Biochemist: The target is an anti-anti-sigma factor from Umezawaea: MTGPSLPLAPVGHALTIRVVRGRRSAIVRVDGEFGIDSAQRLGRELWDLCERFPFVVVDCEGLTFLGSAGLTVLLKVGIDARERRHELRFVITKPAVLAVLRVSKADTVLSVFSSMNDALAD

The starting binder is a nanobody, numbered sequentially along its chain: QVQLQESGGGLVQPGGSLRLSCAASGLTTSAYTIGWFRQAPGKEREFVAMIRWKDGITDYADSVKGRFTISRDNGKNTVYLQMDSLKPEDTAVYYCAAKRGISYTGLHPNFVDSWGQGTQVTVSS

Structure prediction before any mutation:
């Protein structure tokens, strides 16, 4: 038997998704790291919300990591939303995540805002 | 909801200058990226320049860097394109474009939210 049980290492890829539904809008708050396991789950959730709400805002202020799988899902959902004329907006503030968008040119595809107030205006 | 109206086009000789204006109405927030595209006959609409409304950060197509300058007047809700050292290849209809949110690396025509109706620029002797 090994020594006393140690706490599990921090889960570096856990993503928490919370959805607040209004009359004409939904706000999706994401916190943590957006990795492979969470990419498909968020993608399906955003697809479903865009079908039911004319206005969806994804609050990514708590997003600490955006990998290639997450980026691919965000791009697919963003392109699909535009083709279907759904409003899908992202609030992204962390420089590391913004740098991923800039390098990949995803900033030209997605509607990215620096604050919830900006994303909710219109 | 954002409406864009261009003005300032015209005929100019090679080496000349023009200033285009884009009046924007319906801006309820500073969270727009506004820019210019151009389209020559038989060609695809191409990115020219952009400015982020909130912080004034700009980007340019390589073909116009050093010759064109984009700017804004917050008090008039107007974006300007100063075009210097004009060449016959700059001949096109120029369109103002607006995208909600920020962009760092230009604008893509498929993801522009609002277009103006266009203003003709002709560079010919």
């Amino acid at each position: 038997m090994t020594g006393p049980s140690l706490p599990l290492a921090p889960v570096g890829h856990a993503l928490t998704i919370r959805v607040v539904r209004g009359r004409r809008s939904a706000i999706v708050r994401v916190d943590g790291e957006f990795g492979i396991d969470s990419a498909q789950r968020l993608g399906r959730e955003l697809w479903d919300l865009c079908e039911r709400f004319p206005f969806v805002v994804v609050d990514c202020e708590g997003l600490t990591f955006l990998g290639s799988a997450g980026l691919t899902v965000l791009l697919k959902v963003g392109i699909d939303a535009r083709e279907r004329r759904h409003e899908l907006r992202f609030v992204i503030t962390k420089p590391a995540v913004l740098a991923v968008l800039r390098v990949s040119k995803a900033d030209t595809v997605l509607s990215v805002f620096s604050s919830m107030n900006d994303a909710l205006a219109d | 909801q954002v409406q864009l109206q261009e003005s300032g086009g015209g005929l100019v000789q090679p080496g000349g200058s023009l200033r285009l204006s884009c009046a924007a109405s319906g801006l309820t927030t500073s969270a727009y990226t506004i820019g210019w595209f151009r389209q020559a006959p038989g060609k695809e609409r191409e990115f020219v320049a952009m400015i982020r409304w909130k912080d004034g950060i700009t980007d340019y197509a390589d073909s116009v860097k050093g010759r064109f300058t984009i700017s804004r007047d917050n008090g008039k809700n107007t974006v300007y394109l100063q075009m210097d050292s004009l060449k016959p290849e700059d001949t096109a209809v120029y369109y103002c474009a607006a995208k909600r949110g920020i962009s760092y690396t230009g604008l893509h025509p498929n993801f522009v939210d609002s277009w103006g109706q266009g203003t003709q620029v002709t560079v010919s002797s």

Structural biologist: All structures and binding effects here are predictions from modelled interfaces, not measurements.

Biochemist: Does changing binder Tyr104 to Phe and Gly106 to Asp, both in CDR3, favour or disfavour binding?

Structural biologist: It disfavours predicted binding, so the parent stays. Phe104 keeps tyrosine's contacts and adds target Leu98, while Asp106 forms a salt bridge with target Lys105. However, binder Ser103 and the Thr105 backbone lose hydrogen bonds to target Asp107, which may outweigh those gains.

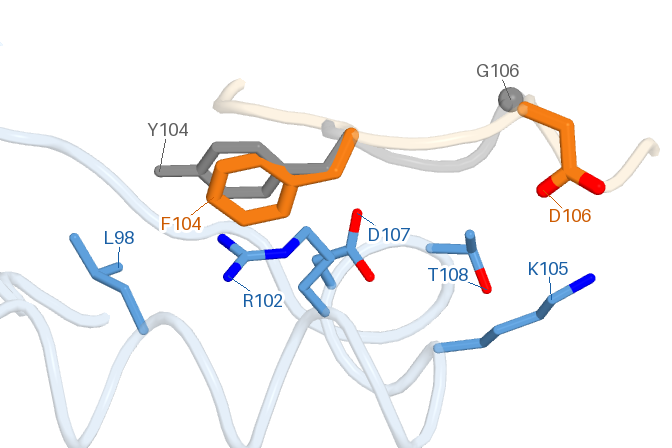
Tyr104 to Phe and Gly106 to Asp, with old side chains gray, new ones orange, and target residues, including Leu98, Lys105 and Asp107, blue. Throughout, dashed lines are the polar contacts of just the one model drawn; the text goes by what most predictions agree on, which may be fewer bonds.

Biochemist: What would you expect from binder Ser103 to Phe?

Structural biologist: Expect much weaker binding. Serine hydrogen-bonds to target Asp107, and with phenylalanine the binder cannot be placed reliably. The ring lacks a hydroxyl and may be too bulky here.

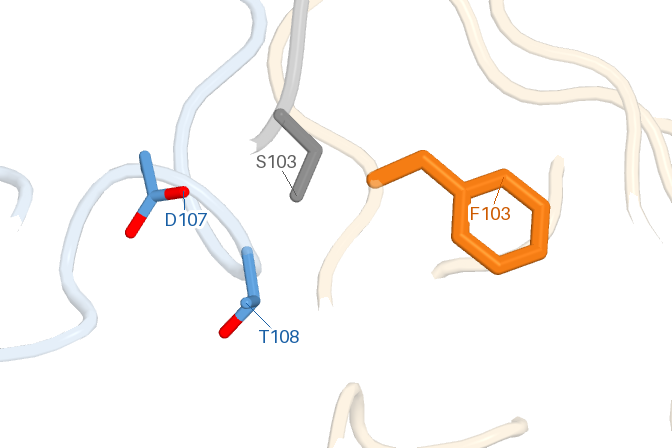
Ser103 to Phe, overlaid on the parent's pose, beside target Asp107 and Thr108.

Biochemist: How do binder Lys99 to Leu and Arg100 to Tyr, early in CDR3, affect affinity?

Structural biologist: Predicted affinity decreases sharply. Lys99 hydrogen-bonds to the target backbone at Asp107 and Leu110, while Arg100 lies against target Phe113 and pairs with Asp122. Losing these long, positive side chains probably matters, but the new pose is too uncertain to interpret.

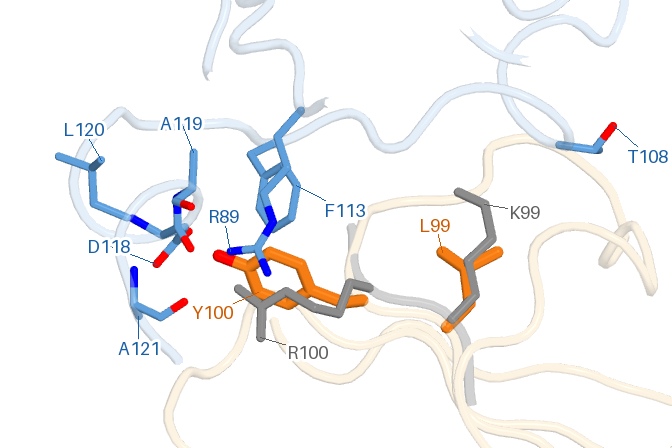
Lys99 to Leu and Arg100 to Tyr on the parent's pose, near target Thr108 and Phe113.

Biochemist: What is the expected outcome of binder Lys99 to Glu with Gly101 to Asp?

Structural biologist: Probably greatly diminished binding, and no dependable pose emerges. Glutamate cannot donate lysine's hydrogen bonds, and aspartate may crowd the spot where glycine skims target Val112 and Phe113.

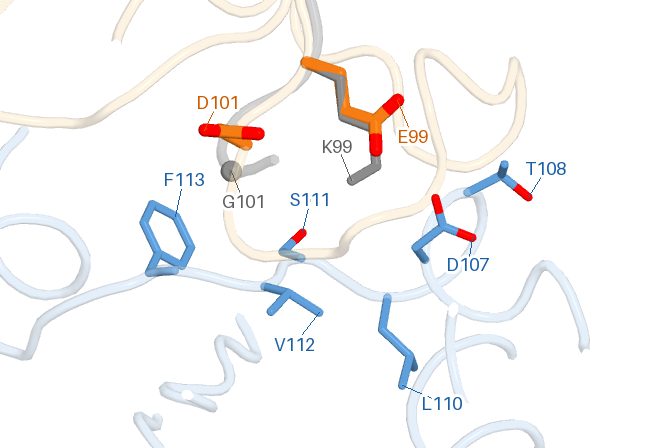
Lys99 to Glu and Gly101 to Asp on the parent's pose, near target Asp107, Leu110 and Val112.

Biochemist: Does binder Gly106 to Pro with Phe111 to Ser reduce the hold on the target?

Structural biologist: Yes, the modelled hold is much reduced. Proline, like glycine, only grazes target Thr108. Phe111, late in CDR3, rests against target Ile79, Arg82 and Val109, whereas Ser111 hydrogen-bonds to Arg82 and Thr108. Lost hydrophobic packing is a plausible cause, though proline could also distort the loop.

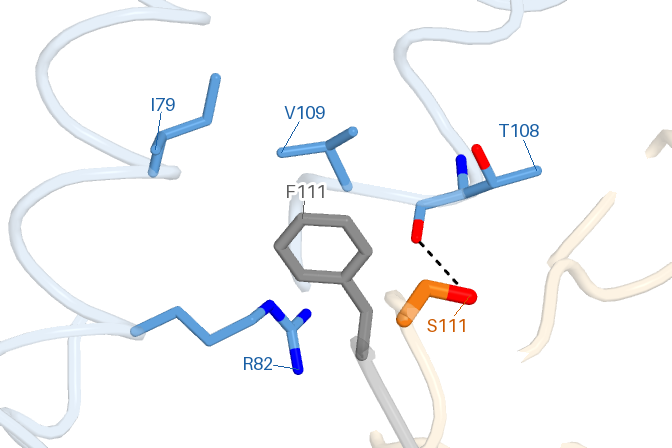
Phe111 to Ser beside target Ile79, Arg82, Thr108 and Val109.

Biochemist: How does binder Lys99 to Val stack up against the parent?

Structural biologist: Far behind on predicted binding, with no trustworthy pose. This change isolates Lys99, and suggests that its reach and its amino group's bonds to the target backbone are important.

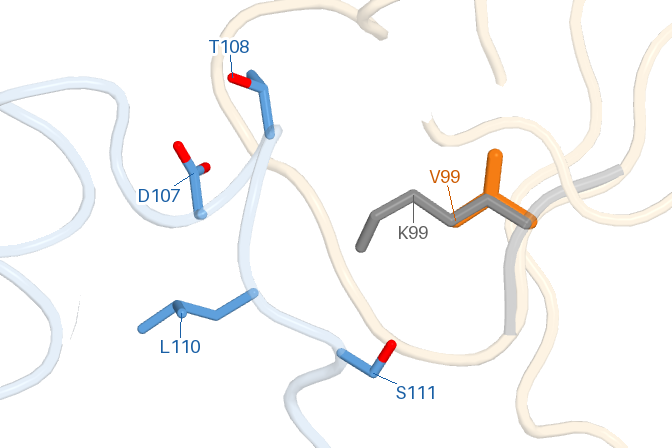
Lys99 to Val with target Asp107, Thr108 and Leu110.

Biochemist: Does binder Arg100 to Gly with Asn110 to Ile favour binding?

Structural biologist: It strongly disfavours binding in the model, and the docking is uncertain. Glycine removes the side chain that meets target Phe113 and Asp122, and may loosen CDR3. Asn110 only brushes target Arg82, but its replacement could contribute too.

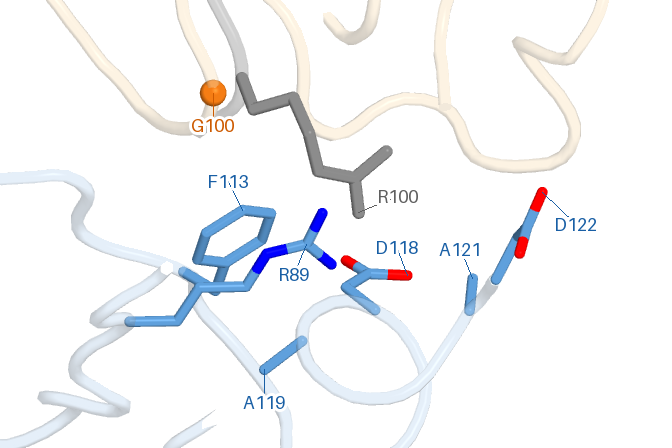
Arg100 to Gly with target Arg89, Phe113 and Asp122.

Biochemist: What would you expect from binder Tyr32 to Arg, in CDR1, with Val112 to Tyr, in CDR3?

Structural biologist: Expect far weaker binding. Tyr32 scarcely reaches target Asp122, and binder Val112 bonds to target Arg82 through its backbone. With no reliable new pose, these contacts don't explain the drop.

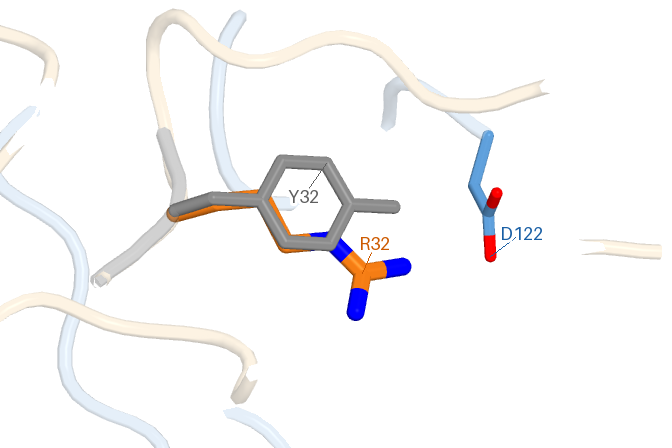
Tyr32 to Arg, overlaid on the parent's pose, near target Asp122.

Biochemist: Evaluate the effect on affinity of binder Ser103 to Thr with Thr105 to Ser.

Structural biologist: Predicted affinity increases, and this design becomes the parent. Thr103 packs against target Asp107 instead of hydrogen-bonding to it. Ser105 keeps threonine's bonds to Asp107 but loses contact with target Arg102, and binder Lys99 loses its bond to Asp107. Small hydroxyl side chains seem to suit this acidic spot, though the contacts don't clearly explain the gain.

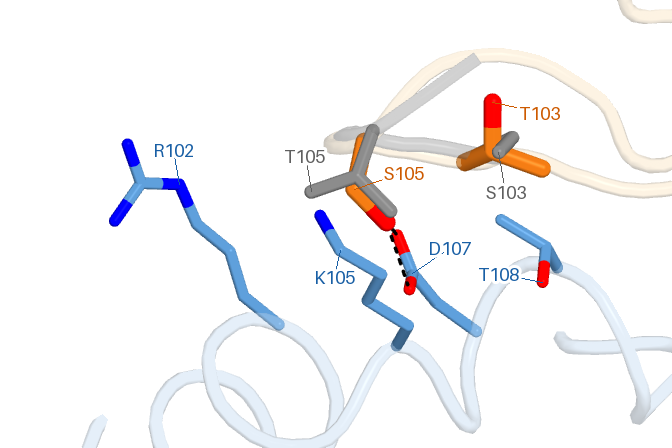
Ser103 to Thr and Thr105 to Ser beside target Arg102 and Asp107.

Biochemist: On this parent, what is the expected outcome of binder Tyr104 to Phe with Gly106 to Asp?

Structural biologist: Predicted binding is greatly diminished, and this time the pose is unresolved. In the parent, Tyr104 lies against target Leu98 and Arg102, and Gly106 grazes target Thr108. The loop may need tyrosine's hydroxyl, glycine's flexibility, or both.

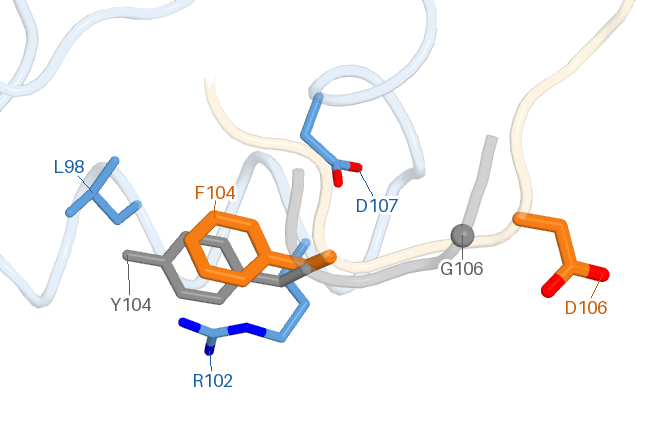
Tyr104 to Phe and Gly106 to Asp with target Leu98, Arg102 and Asp107.

Biochemist: Does binder Thr29 to Val, in CDR1, with Asp113 to Tyr, in CDR3, reduce the hold?

Structural biologist: Yes, the predicted hold is reduced. Val29 loses threonine's contact with target Ala121, and Tyr113 trades a salt bridge with target Arg82 for a glancing touch on Glu87. Binder Arg100 gains a salt bridge to that glutamate, apparently without making up the loss.

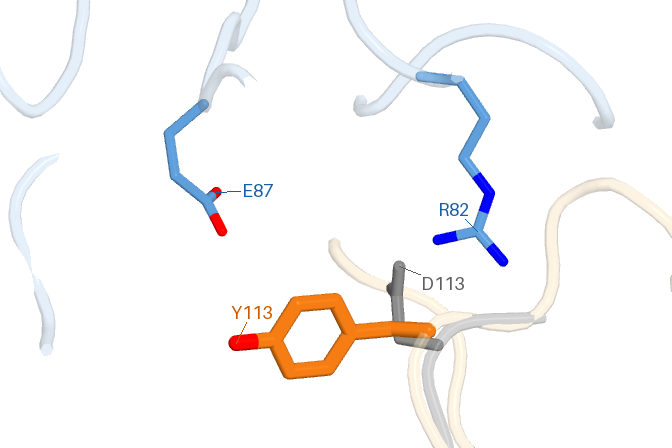
Asp113 to Tyr with target Arg82 and Glu87.

Biochemist: How does binder Arg100 to Tyr with Asp113 to Gln compare with the parent?

Structural biologist: Far behind on computed binding. Tyr100 meets target Glu87 in place of arginine's contacts with Arg89, Phe113 and Ala121, and neutral Gln113 loses the salt bridge to target Arg82. Any relief from removing a positive charge near target Arg89 seems insufficient.

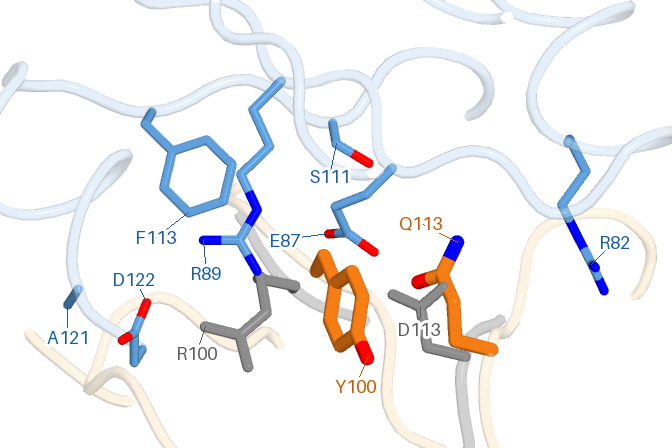
Arg100 to Tyr and Asp113 to Gln among target Arg82, Glu87, Arg89 and Phe113.

Biochemist: Does binder Ile102 to Val with His108 to Asn, both in CDR3, favour or disfavour binding?

Structural biologist: It favours predicted binding, and both changes carry forward. Val102 preserves the packing and backbone-to-backbone hydrogen bond with target Val112. Asn108 settles against target Thr108, which histidine hardly reaches, and binder Thr103 now packs there too. The smaller side chains may let the loop sit closer.

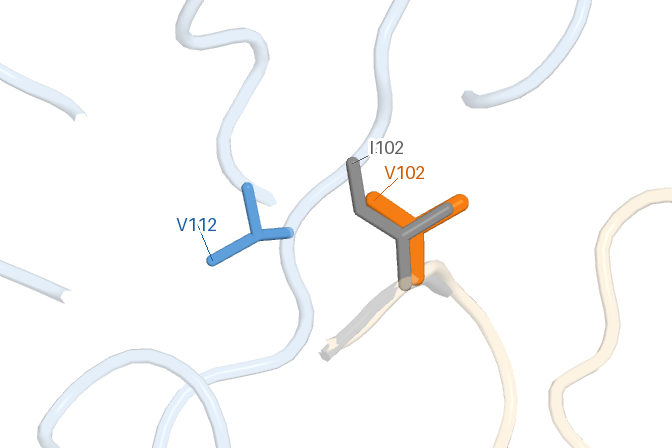
Ile102 to Val beside target Val112.

Biochemist: What would you expect from binder Gly101 to Asn with Asp113 to Gln?

Structural biologist: Expect much weaker binding, with no convincing pose. Glutamine removes the charge that pairs with target Arg82, and asparagine may not fit where glycine passes target Val112 and Phe113. Either could be responsible.

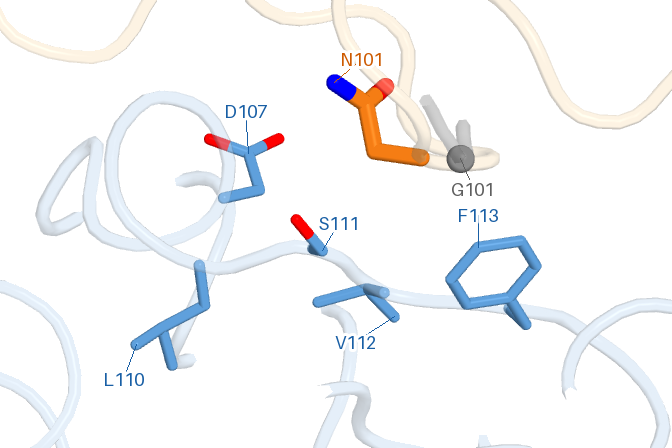
Gly101 to Asn with target Ser111, Val112 and Phe113.

Biochemist: How does binder Lys54 to Arg, in CDR2, with Asn110 to Ile affect affinity?

Structural biologist: Computed affinity decreases. Arg54 keeps the salt bridge to target Asp118, and Ile110 stays at the fringe of target Arg82. Binder Thr28 gains contact with target Asp122, but binder Arg100 loses its bond to target Ala121, and binder Asn108 its packing against target Thr108. Those indirect losses may tip the balance.

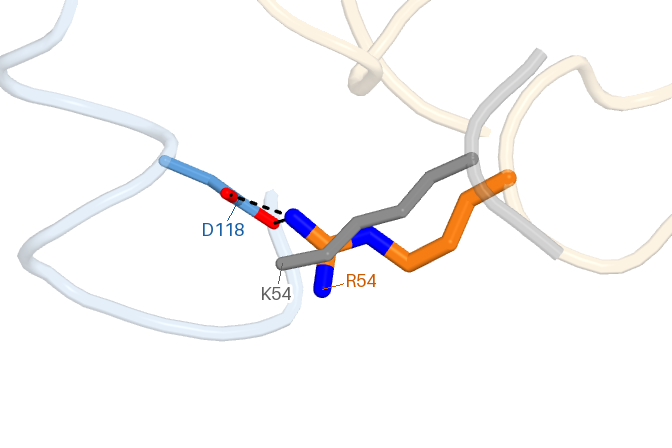
Lys54 to Arg beside target Asp118.

Biochemist: What is the expected outcome of binder Val102 to Phe with Phe111 to Ile?

Structural biologist: Greatly diminished binding is predicted. Phe102 extends its packing beyond target Val112 to Phe113 and Ser114. Ile111 still meets target Arg82 and Val109 but misses Ile79, and binder Lys99 stops packing against target Thr108. Those losses may matter, or the ring at 102 may strain the loop despite touching more.

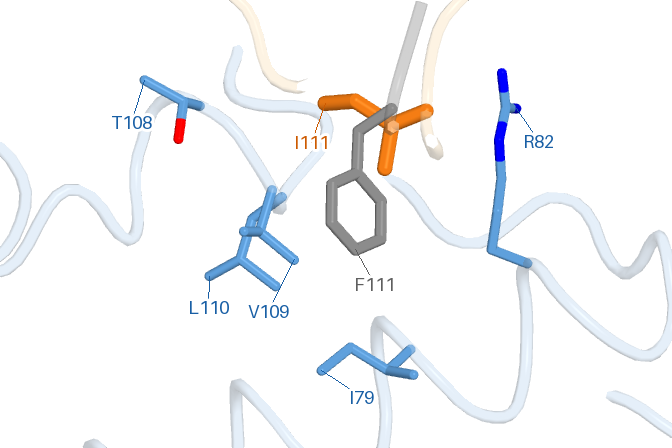
Phe111 to Ile among target Ile79, Arg82, Thr108 and Val109.

Biochemist: Does binder Arg52 to Gln, in CDR2, reduce the hold?

Structural biologist: No, the predicted hold becomes firmer, and the change is kept. Neither residue contacts the target consistently, so the effect is presumably indirect, perhaps through charge or loop shape. Binder Val102 gains packing against target Phe113, and the Ser105 backbone bonds to target Lys105, while binder Tyr104 stops packing against target Asp107.

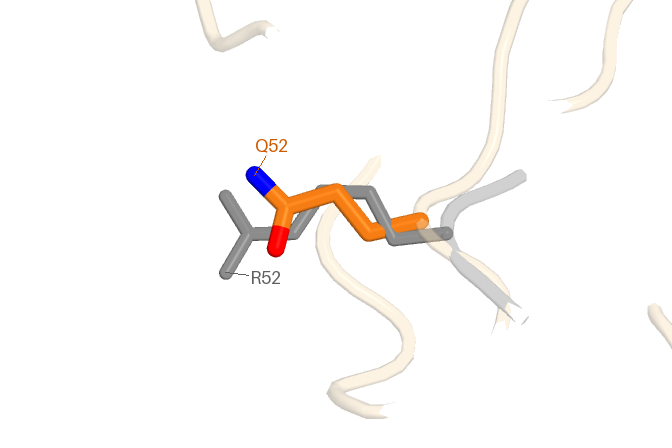
Arg52 to Gln, with no target residue near enough to be drawn.

Biochemist: Which design is best overall?

Structural biologist: The one combining Arg52 to Gln, Ile102 to Val, Ser103 to Thr, Thr105 to Ser and His108 to Asn. It has a confidently modelled interface and is predicted to bind far better than the start: QVQLQESGGGLVQPGGSLRLSCAASGLTTSAYTIGWFRQAPGKEREFVAMIQWKDGITDYADSVKGRFTISRDNGKNTVYLQMDSLKPEDTAVYYCAAKRGVTYSGLNPNFVDSWGQGTQVTVSS

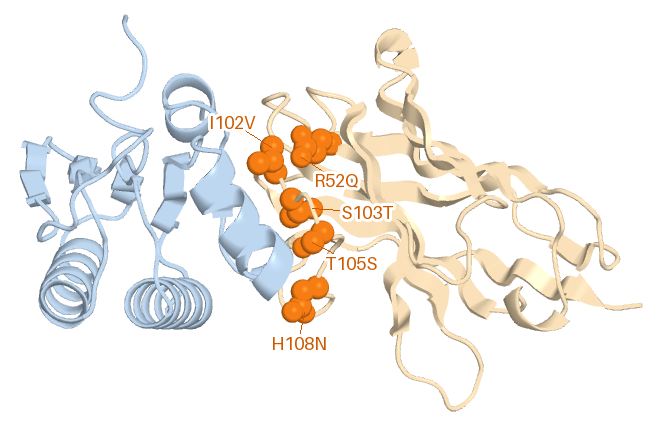
The final complex, with the target pale blue, the binder pale orange and the changed side chains as orange spheres.

Biochemist: What does this target want from a binder?

Structural biologist: The predictions favour an interface carried mainly by CDR3. Binder Lys99 reaches the target backbone, Arg100 and a compact Val102 meet target Phe113, and small polar residues at 103, 105 and 108 fit around target Asp107 and Thr108. Aromatic rings cover the hydrophobic spots, with binder Tyr104 on target Leu98 and binder Phe111 on target Ile79 and Val109. Salt bridges join binder Asp113 to target Arg82 and binder Lys54 to target Asp118. Away from direct contact, glutamine is preferred to arginine at binder position 52.

In the binder, the predictions argue against replacing Lys99 or putting a bulky ring at 103, both shown by single changes. Less certainly, because the evidence comes from paired changes, they favour keeping Arg100, Phe111, Asp113 and the glycines at 101 and 106.